# An antibody Fv against a Spiroplasma KH domain-containing protein

The surface covered by the starting Fv was a set of β-strands, with adjoining loops and a helical flank, on a KH domain-containing protein from Spiroplasma. It mixed hydrophobic side chains with charged and polar ones. All structures here were modeled, and the effects on binding are computed estimates that no experiment has checked.

Target: MYIDELTKLIEPLINKEDSILFYEIRQLPSLEQDIVNLLVMCHQEIFGHVVGKNGQVANSLRKLINLRSAIDYKKVNLTFELL

Starting Fv: VH: EVQLQESGPSLVKPSQTLSLTCSVTGDSFSNTGWSWIRKFPGNKLEYMGYIVYDGDTYYHPSLKSRISITRDTSKNQYYLQLNSVTTEDTATYYCASALGIVWGAGTTVTVSS VL: DIVLTQSPATLSVTPGDSVSLSCRASQSISDDLHWYQQKSHESPRLLIKYASTLMSGIPSRFSGSGSGTDFTLSINSVETEDFGMYFCQQLKSYPLTFGGGTKLEIK

Predicted complex (target, then binder):
């Protein structure tokens, strides 16, 4: 499951005591069956850690999750929203 | 903090193309999904569509043949284009983040001959 | 399409009253439901995400409950700034849809 895989990638970037209280991952419907739209809602306290300077961390997360999804012939769109 | 501001014409003639711009300020434009939502006279809301980081789009099926949502990450702007408008497209148009956490002030567009 | 039916269409109350607004979905949407407030001349504001989670900065007199098909927005002791429109939105199924709204007005 891509949400579980993404959670494993995000947890090392944040304080363990802050994890579930400071972000939530949800899926939005897609028109394309091979596209998975994931949205990460982040509190301000961790937003910089998961997105990074100039989006560098977010882009690394996108590359890693898409290595996993490519096995299933799927594309994951990964979007971040500040709570 | 993230702020959104719509801009564009307030009056459009039937059969023309409605073009709106949303300007985004803040530090997350290229990593966030962005949407267009409109409110008709009579307080009915419609989620028109969104665009995500990769440029992939979602469009309401009733608009699919005439809507385009695009972006320019270098300007921190995204755009709505709605072709072949009729008076039924008269509404207040909002830009918003994809999950509706942040909204622009809205811009009222009247389609009238 | 998932239809969200909000009731009542209009709710007239005196400040200090406690109220409940209903949103019913035509099929199960789990907890994929947002509640918005829109006051006159303002943009919608997200009050409650995913049925029950209160957004930061929203007064604690607001709460949300429900899952599946039946959802409720509750306001304990309505204040004068609470009058306006309230909309629910489902995020479960394509296309994304809003309810028709409930107008909360002064009696």
């Amino acid at each position: 499951m891509y949400i579980d895989e993404l959670t494993k990638l995000i947890e090392p970037l944040i304080n363990k005591e802050d994890s579930i209280l400071f972000y939530e991952i949800r899926q939005l419907p897609s028109l394309e069956q091979d596209i998975v739209n994931l949205l990460v809602m982040c509190h301000q306290e961790i937003f910089g850690h998961v997105v990074g300077k100039n989006g560098q961390v977010a882009n690394s997360l996108r590359k890693l999750i898409n290595l996993r999804s490519a096995i299933d012939y799927k594309k994951v769109n990964l979007t971040f929203e500040l709570l | 903090e993230v702020q959104l501001q719509e801009s564009g014409p307030s009056l459009v003639k039937p059969s023309q193309t409605l073009s709106l711009t949303c300007s985004v300020t803040g530090d997350s434009f290229s990593n966030t999904g962005w949407s267009w939502i409109r409110k008709f006279p009579g307080n009915k809301l419609e989620y028109m569509g969104y665009i995500v980081y990769d440029g992939d789009t979602y469009y309401h099926p009733s608009l699919k043949s005439r809507i385009s949502i695009t972006r320019d990450t270098s300007k921190n702007q995204y755009y709505l284009q709605l072709n072949s408008v009729t008076t039924e497209d008269t509404a207040t148009y909002y830009c918003a983040s994809a999950l509706g956490i942040v909204w622009g002030a809205g811009t009222t567009v009247t389609v009238s001959s | 399409d998932i239809v969200l039916t909000q009731s009542p269409a209009t709710l007239s109350v005196t400040p200090g009253d406690s109220v409940s607004l209903s949103c019913r979905a035509s099929q199960s949407i789990s907890d994929d439901l947002h509640w918005y407030q829109q006051k006159s001349h303002e943009s919608p504001r997200l009050l409650i995400k995913y049925a029950s989670t209160l957004m930061s900065g929203i007064p604690s007199r607001f709460s949300g409950s429900g899952s599946g098909t039946d959802f409720t927005l509750s306001i304990n002791s309505v204040e004068t700034e609470d009058f306006g429109m309230y909309f629910c939105q489902q995020l479960k199924s394509y296309p994304l849809t809003f309810g028709g709204g409930t107008k909360l007005e002064i009696k």

VH and VL residues are numbered sequentially along each chain. Each step was compared with the parent sequence, the best design up to that point.

## Step 1: VH N31->F

VH N31, in CDR-H1, hydrogen-bonded to target R62 and paired backbone to backbone with target F80. Phenylalanine was predicted to stabilize the complex and entered the parent sequence.

The ring gave up those bonds and lay against target E81 and L82. VH F29 gained contact with target N54 and G55, and VH S30 replaced VH S28 against target F47. The benefit probably came from reseating the whole loop.

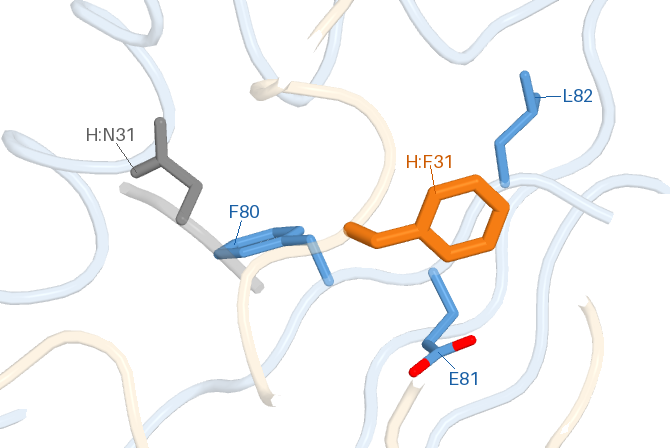
VH N31->F near target F80, E81 and L82, with the old binder laid onto the new pose, the old side chain gray, the new one orange and target residues blue. Each close-up shows one of several predicted models, with close polar atoms joined by dashes; the text follows the consensus of the predictions, so the two can differ.

## Step 2: VH Y58->S and VL Y50->G

VH Y58, in CDR-H2, hydrogen-bonded to target N37 and N77, while VL Y50, in CDR-L2, rested on target R26 and M41. The variant ranked far lower and was dropped.

It could not be placed reliably on the target. Removing two rings probably cost too much packing, though neither loss was tested alone.

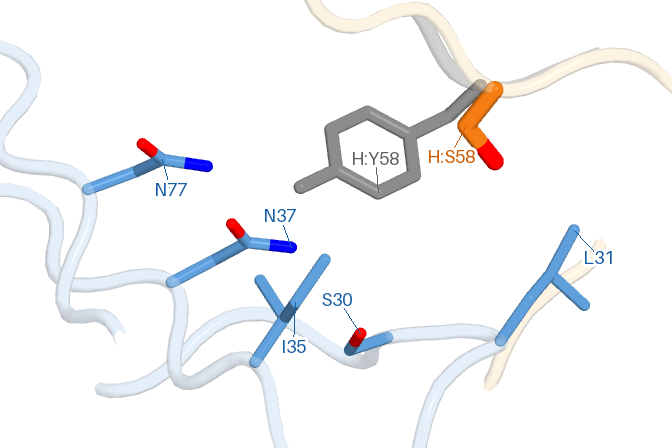
VH Y58->S, laid onto the parent's pose, with target S30, L31, I35, N37 and N77.

## Step 3: VH D54->I and VL K92->L

VH D54, in CDR-H2, formed a salt bridge with target K75, and VL K92, in CDR-L3, only grazed target P29. Predicted affinity was much lower, so the parent sequence stood.

VL L92 remained peripheral, VH I54 merely brushed target N77, and CDR-H1 lost the contacts gained in step 1. The missing salt bridge was the likelier cause, although the changes were not separated.

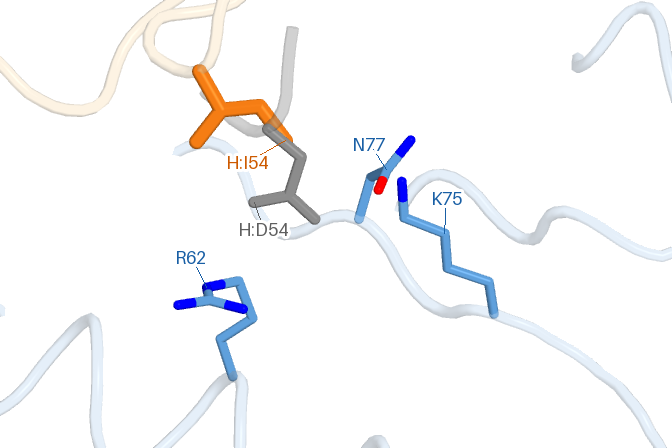
VH D54->I with target R62, K75 and N77.

## Step 4: VH Y59->M

VH Y59, in CDR-H2, had only a glancing contact with target L31. Methionine scored about level with the parent sequence and was not adopted.

It was just as marginal a contact, suggesting that this position contributed little to the interface.

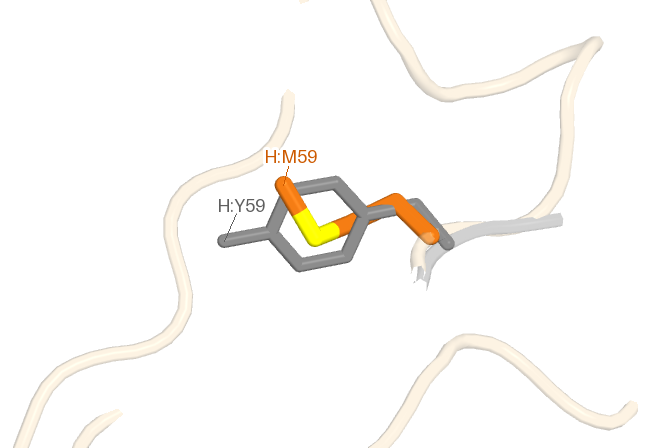
VH Y59->M, with no target residue close enough to draw.

## Step 5: VH Y50->H

VH Y50, in CDR-H2, hydrogen-bonded to target N37. The histidine variant was predicted to bind far worse and was discarded.

VH H50 held no steady contact with the target, and CDR-H1 again lost its new contacts. Histidine can form hydrogen bonds, but presumably lacked the reach of the tyrosine hydroxyl.

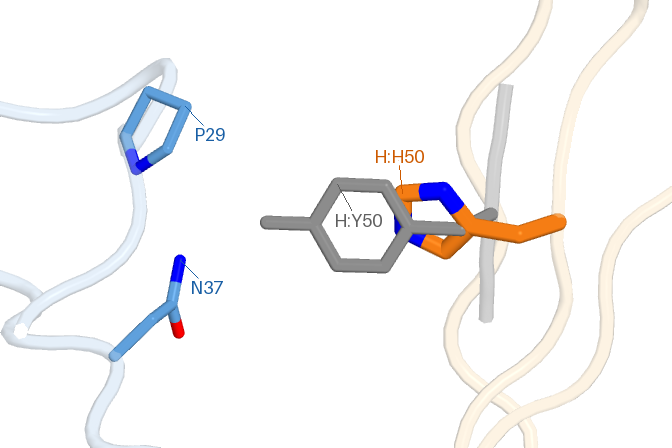
VH Y50->H with target P29 and N37.

## Step 6: VH D56->F and VL L96->Y

VH D56, in CDR-H2, made a salt bridge with target K75 and a hydrogen bond with target N77. VL L96, in CDR-L3, sat against target P29. The pair scored far below the parent sequence and was rejected.

No trustworthy binding arrangement emerged. Phenylalanine could replace neither polar interaction, and tyrosine may have crowded the proline, so either could have been responsible.

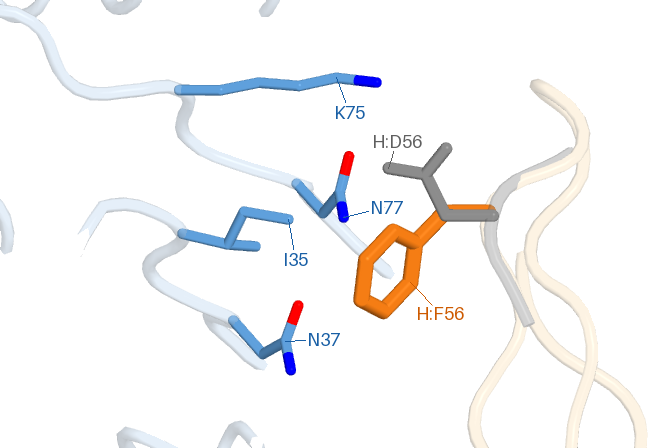
VH D56->F, laid onto the parent's pose, with target I35, N37, K75 and N77.

## Step 7: VH Y58->F and VL L96->I

VH Y58 lay against target N37 and hydrogen-bonded to it and to target N77, while VL L96 touched target P29. This variant ranked higher and became the parent sequence.

VH F58 spread across target S30, I35 and N37, and VL I96 kept the proline contact. Some interactions elsewhere lapsed, including the salt bridge from VL D32 to target R26. The hydroxyl seemed dispensable provided the ring stayed, but neither change could be credited alone.

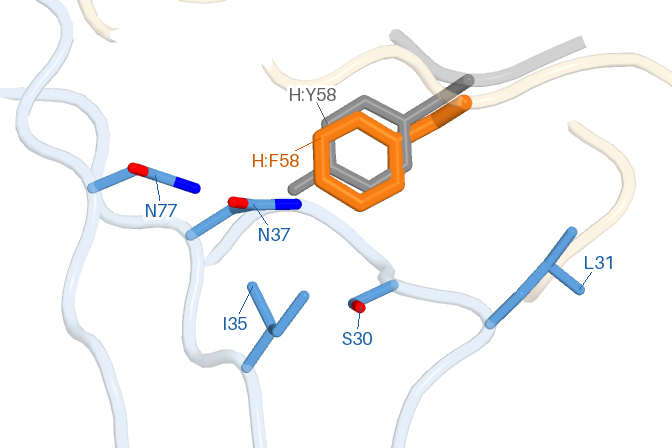
VH Y58->F with target S30, L31, I35, N37 and N77.

## Step 8: VH F31->N

VH F31 leaned on target E81 and L82. Restoring asparagine was predicted to destabilize the complex, and phenylalanine stayed.

VH N31 recovered its bonds to target R62 and F80 and touched target V51, but VH S30 lost its hold on target F47 and L82. That loop arrangement apparently mattered more than the recovered bonds.

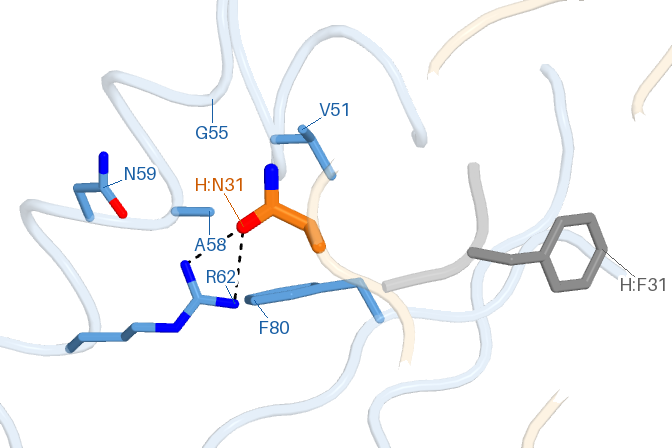
VH F31->N, with the old binder laid onto the new pose, near target V51, G55, A58, N59, R62 and F80.

## Step 9: VH S30->E

VH S30, in CDR-H1, nestled against target F47 and L82 and shared a backbone hydrogen bond with the latter. With glutamate, predicted affinity was lower, and the change was dropped.

VH E30 found no lasting partner, and VH F31 shifted from target E81 toward V51 and G55. A long, charged side chain probably fitted this hydrophobic spot poorly.

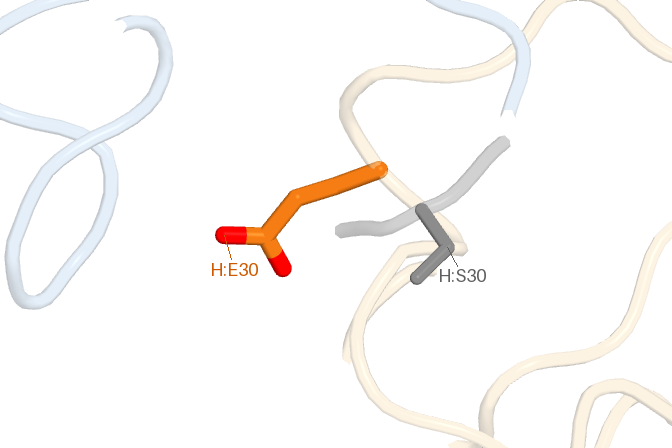
VH S30->E, with the old binder laid onto the new pose and no target residue close enough to draw.

## Step 10: VH S30->P

The same serine, with its packing and its backbone bond to target L82, was changed to proline. This variant scored below the parent sequence and was set aside.

VH P30 made no persistent contact, and VH F31 shifted as in step 9. Proline restricts the backbone and has no amide hydrogen to donate, so both replacements may have disrupted a loop shape that serine allowed.

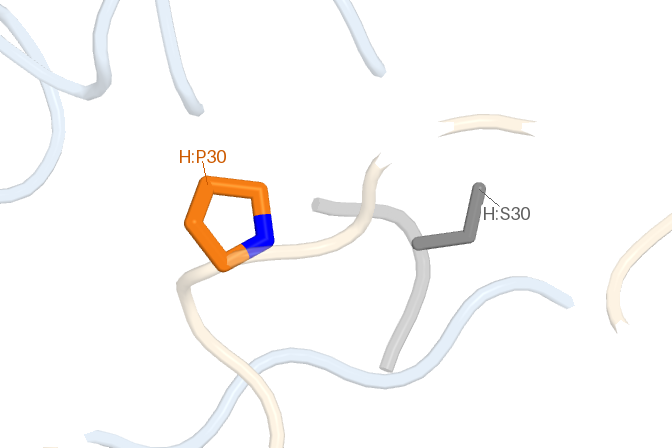
VH S30->P, with the old binder laid onto the new pose and no target residue near enough to show.

## Step 11: VH A98->V and VL Y94->W

VH A98, in CDR-H3, hydrogen-bonded through its backbone to target E81, and VL Y94, in CDR-L3, covered target P29 and L31. The variant was predicted to bind better, and both changes were carried forward.

VH V98 kept the backbone bond and also reached target L28, while VL W94 covered the same two residues with a broader ring. Fuller burial of this hydrophobic stretch was a plausible reason, with each change's share unknown.

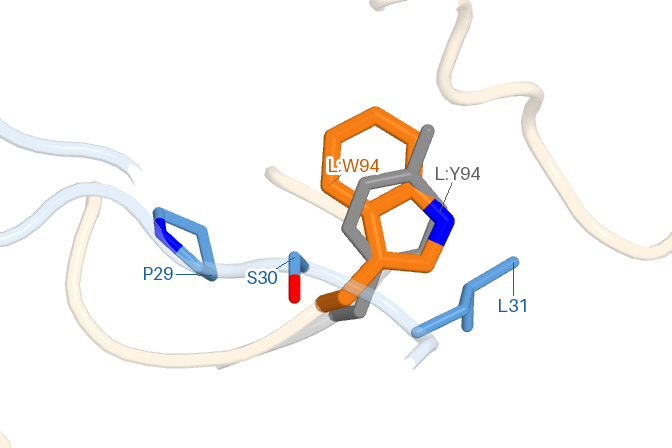
VL Y94->W with target P29, S30 and L31.

## Step 12: VH F31->S

VH F31 still lay against target E81 and L82. Serine ranked lower, leaving the parent sequence unchanged.

VH S31 made backbone hydrogen bonds to target R62 and F80, while VH T32 lost its bond to R62. Like asparagine, serine seemed unable to make up for the ring's packing.

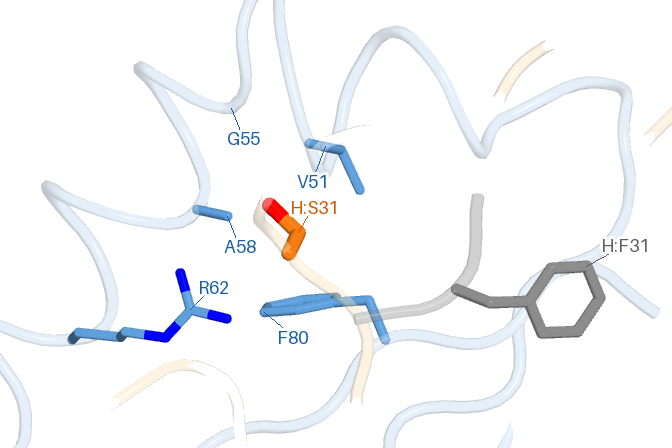
VH F31->S, with the old binder laid onto the new pose, near target V51, G55, A58, R62 and F80.

## Step 13: VL Y50->I

VL Y50 rested on target R26 and M41. Isoleucine left predicted affinity essentially unchanged and was not taken up.

VL I50 contacted target E24 and R26, and the salt bridge from VL D32 to R26 returned. A sizeable nonpolar side chain was apparently enough here.

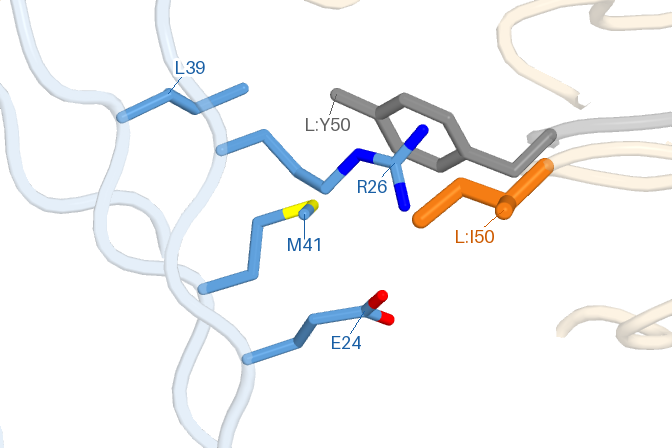
VL Y50->I with target E24, R26, L39 and M41.

## Step 14: VL Y50->K

The tyrosine covering target R26 and M41 was next changed to lysine. This was predicted to destabilize the complex, so tyrosine remained.

VL K50 only skimmed target E24 and R26, forming no salt bridge with the glutamate. It probably packed less well than tyrosine or isoleucine, and it put a positive charge beside an arginine.

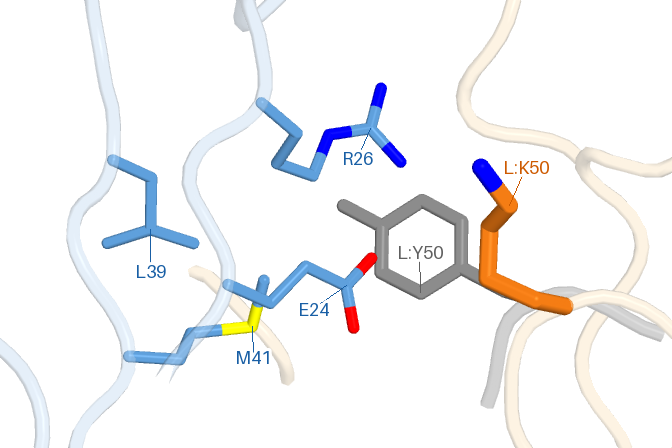
VL Y50->K with target E24, R26, L39 and M41.

## Step 15: VH F31->N

VH F31, in contact with target E81 and L82, was reverted again, now alongside VH V98 and VL W94. The variant was predicted to bind worse and was not kept.

VH N31 bonded to target R62 and F80, but VH F29 lost target N54 and G55, and VH S30 lost target F47. This reversal of step 1 supported the idea that the ring helped seat the loop.

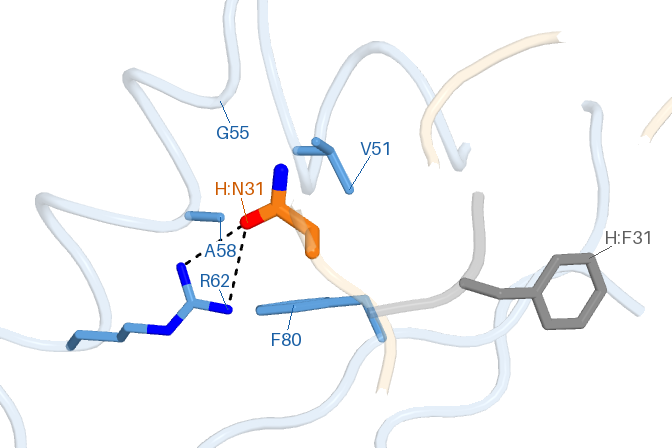
VH F31->N, with the old binder laid onto the new pose, beside target V51, G55, A58, R62 and F80.

## What the target wants from a binder

The best design came from step 11 and carried VH N31->F, Y58->F and A98->V with VL Y94->W and L96->I. It ranked far higher than the starting Fv, and its interface was predicted with confidence.

Final Fv: VH: EVQLQESGPSLVKPSQTLSLTCSVTGDSFSFTGWSWIRKFPGNKLEYMGYIVYDGDTFYHPSLKSRISITRDTSKNQYYLQLNSVTTEDTATYYCASVLGIVWGAGTTVTVSS VL: DIVLTQSPATLSVTPGDSVSLSCRASQSISDDLHWYQQKSHESPRLLIKYASTLMSGIPSRFSGSGSGTDFTLSINSVETEDFGMYFCQQLKSWPITFGGGTKLEIK

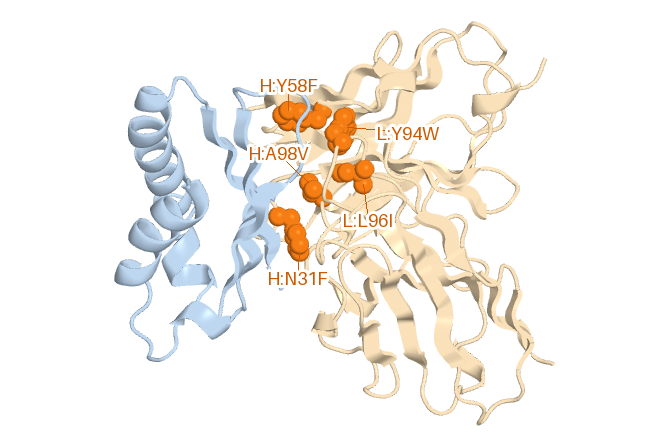
The final complex, with the target pale blue, the binder pale orange and side chains that differ from the start as orange spheres.

The predictions favored phenylalanine at VH 31 and serine at VH 30, seating CDR-H1 against target F47, E81 and L82. They favored tyrosine at VH 50 to reach target N37, and keeping the aspartates at VH 54 and 56 beside target K75, though each aspartate was changed only as part of a pair.

Along target L28, P29, L31 and I35, the preferred designs offered hydrophobic side chains: VH F58 and V98, and VL W94 and I96, all introduced in pairs. VL 50 accepted tyrosine or isoleucine over target R26, and VH 59 tolerated methionine.

The changes to avoid, by these predictions, were small polar residues at VH 31, glutamate or proline at VH 30, histidine at VH 50 and lysine at VL 50. The paired changes also argued against trading either aspartate for a hydrophobic residue, or stripping the rings from VH 58 and VL 50 together.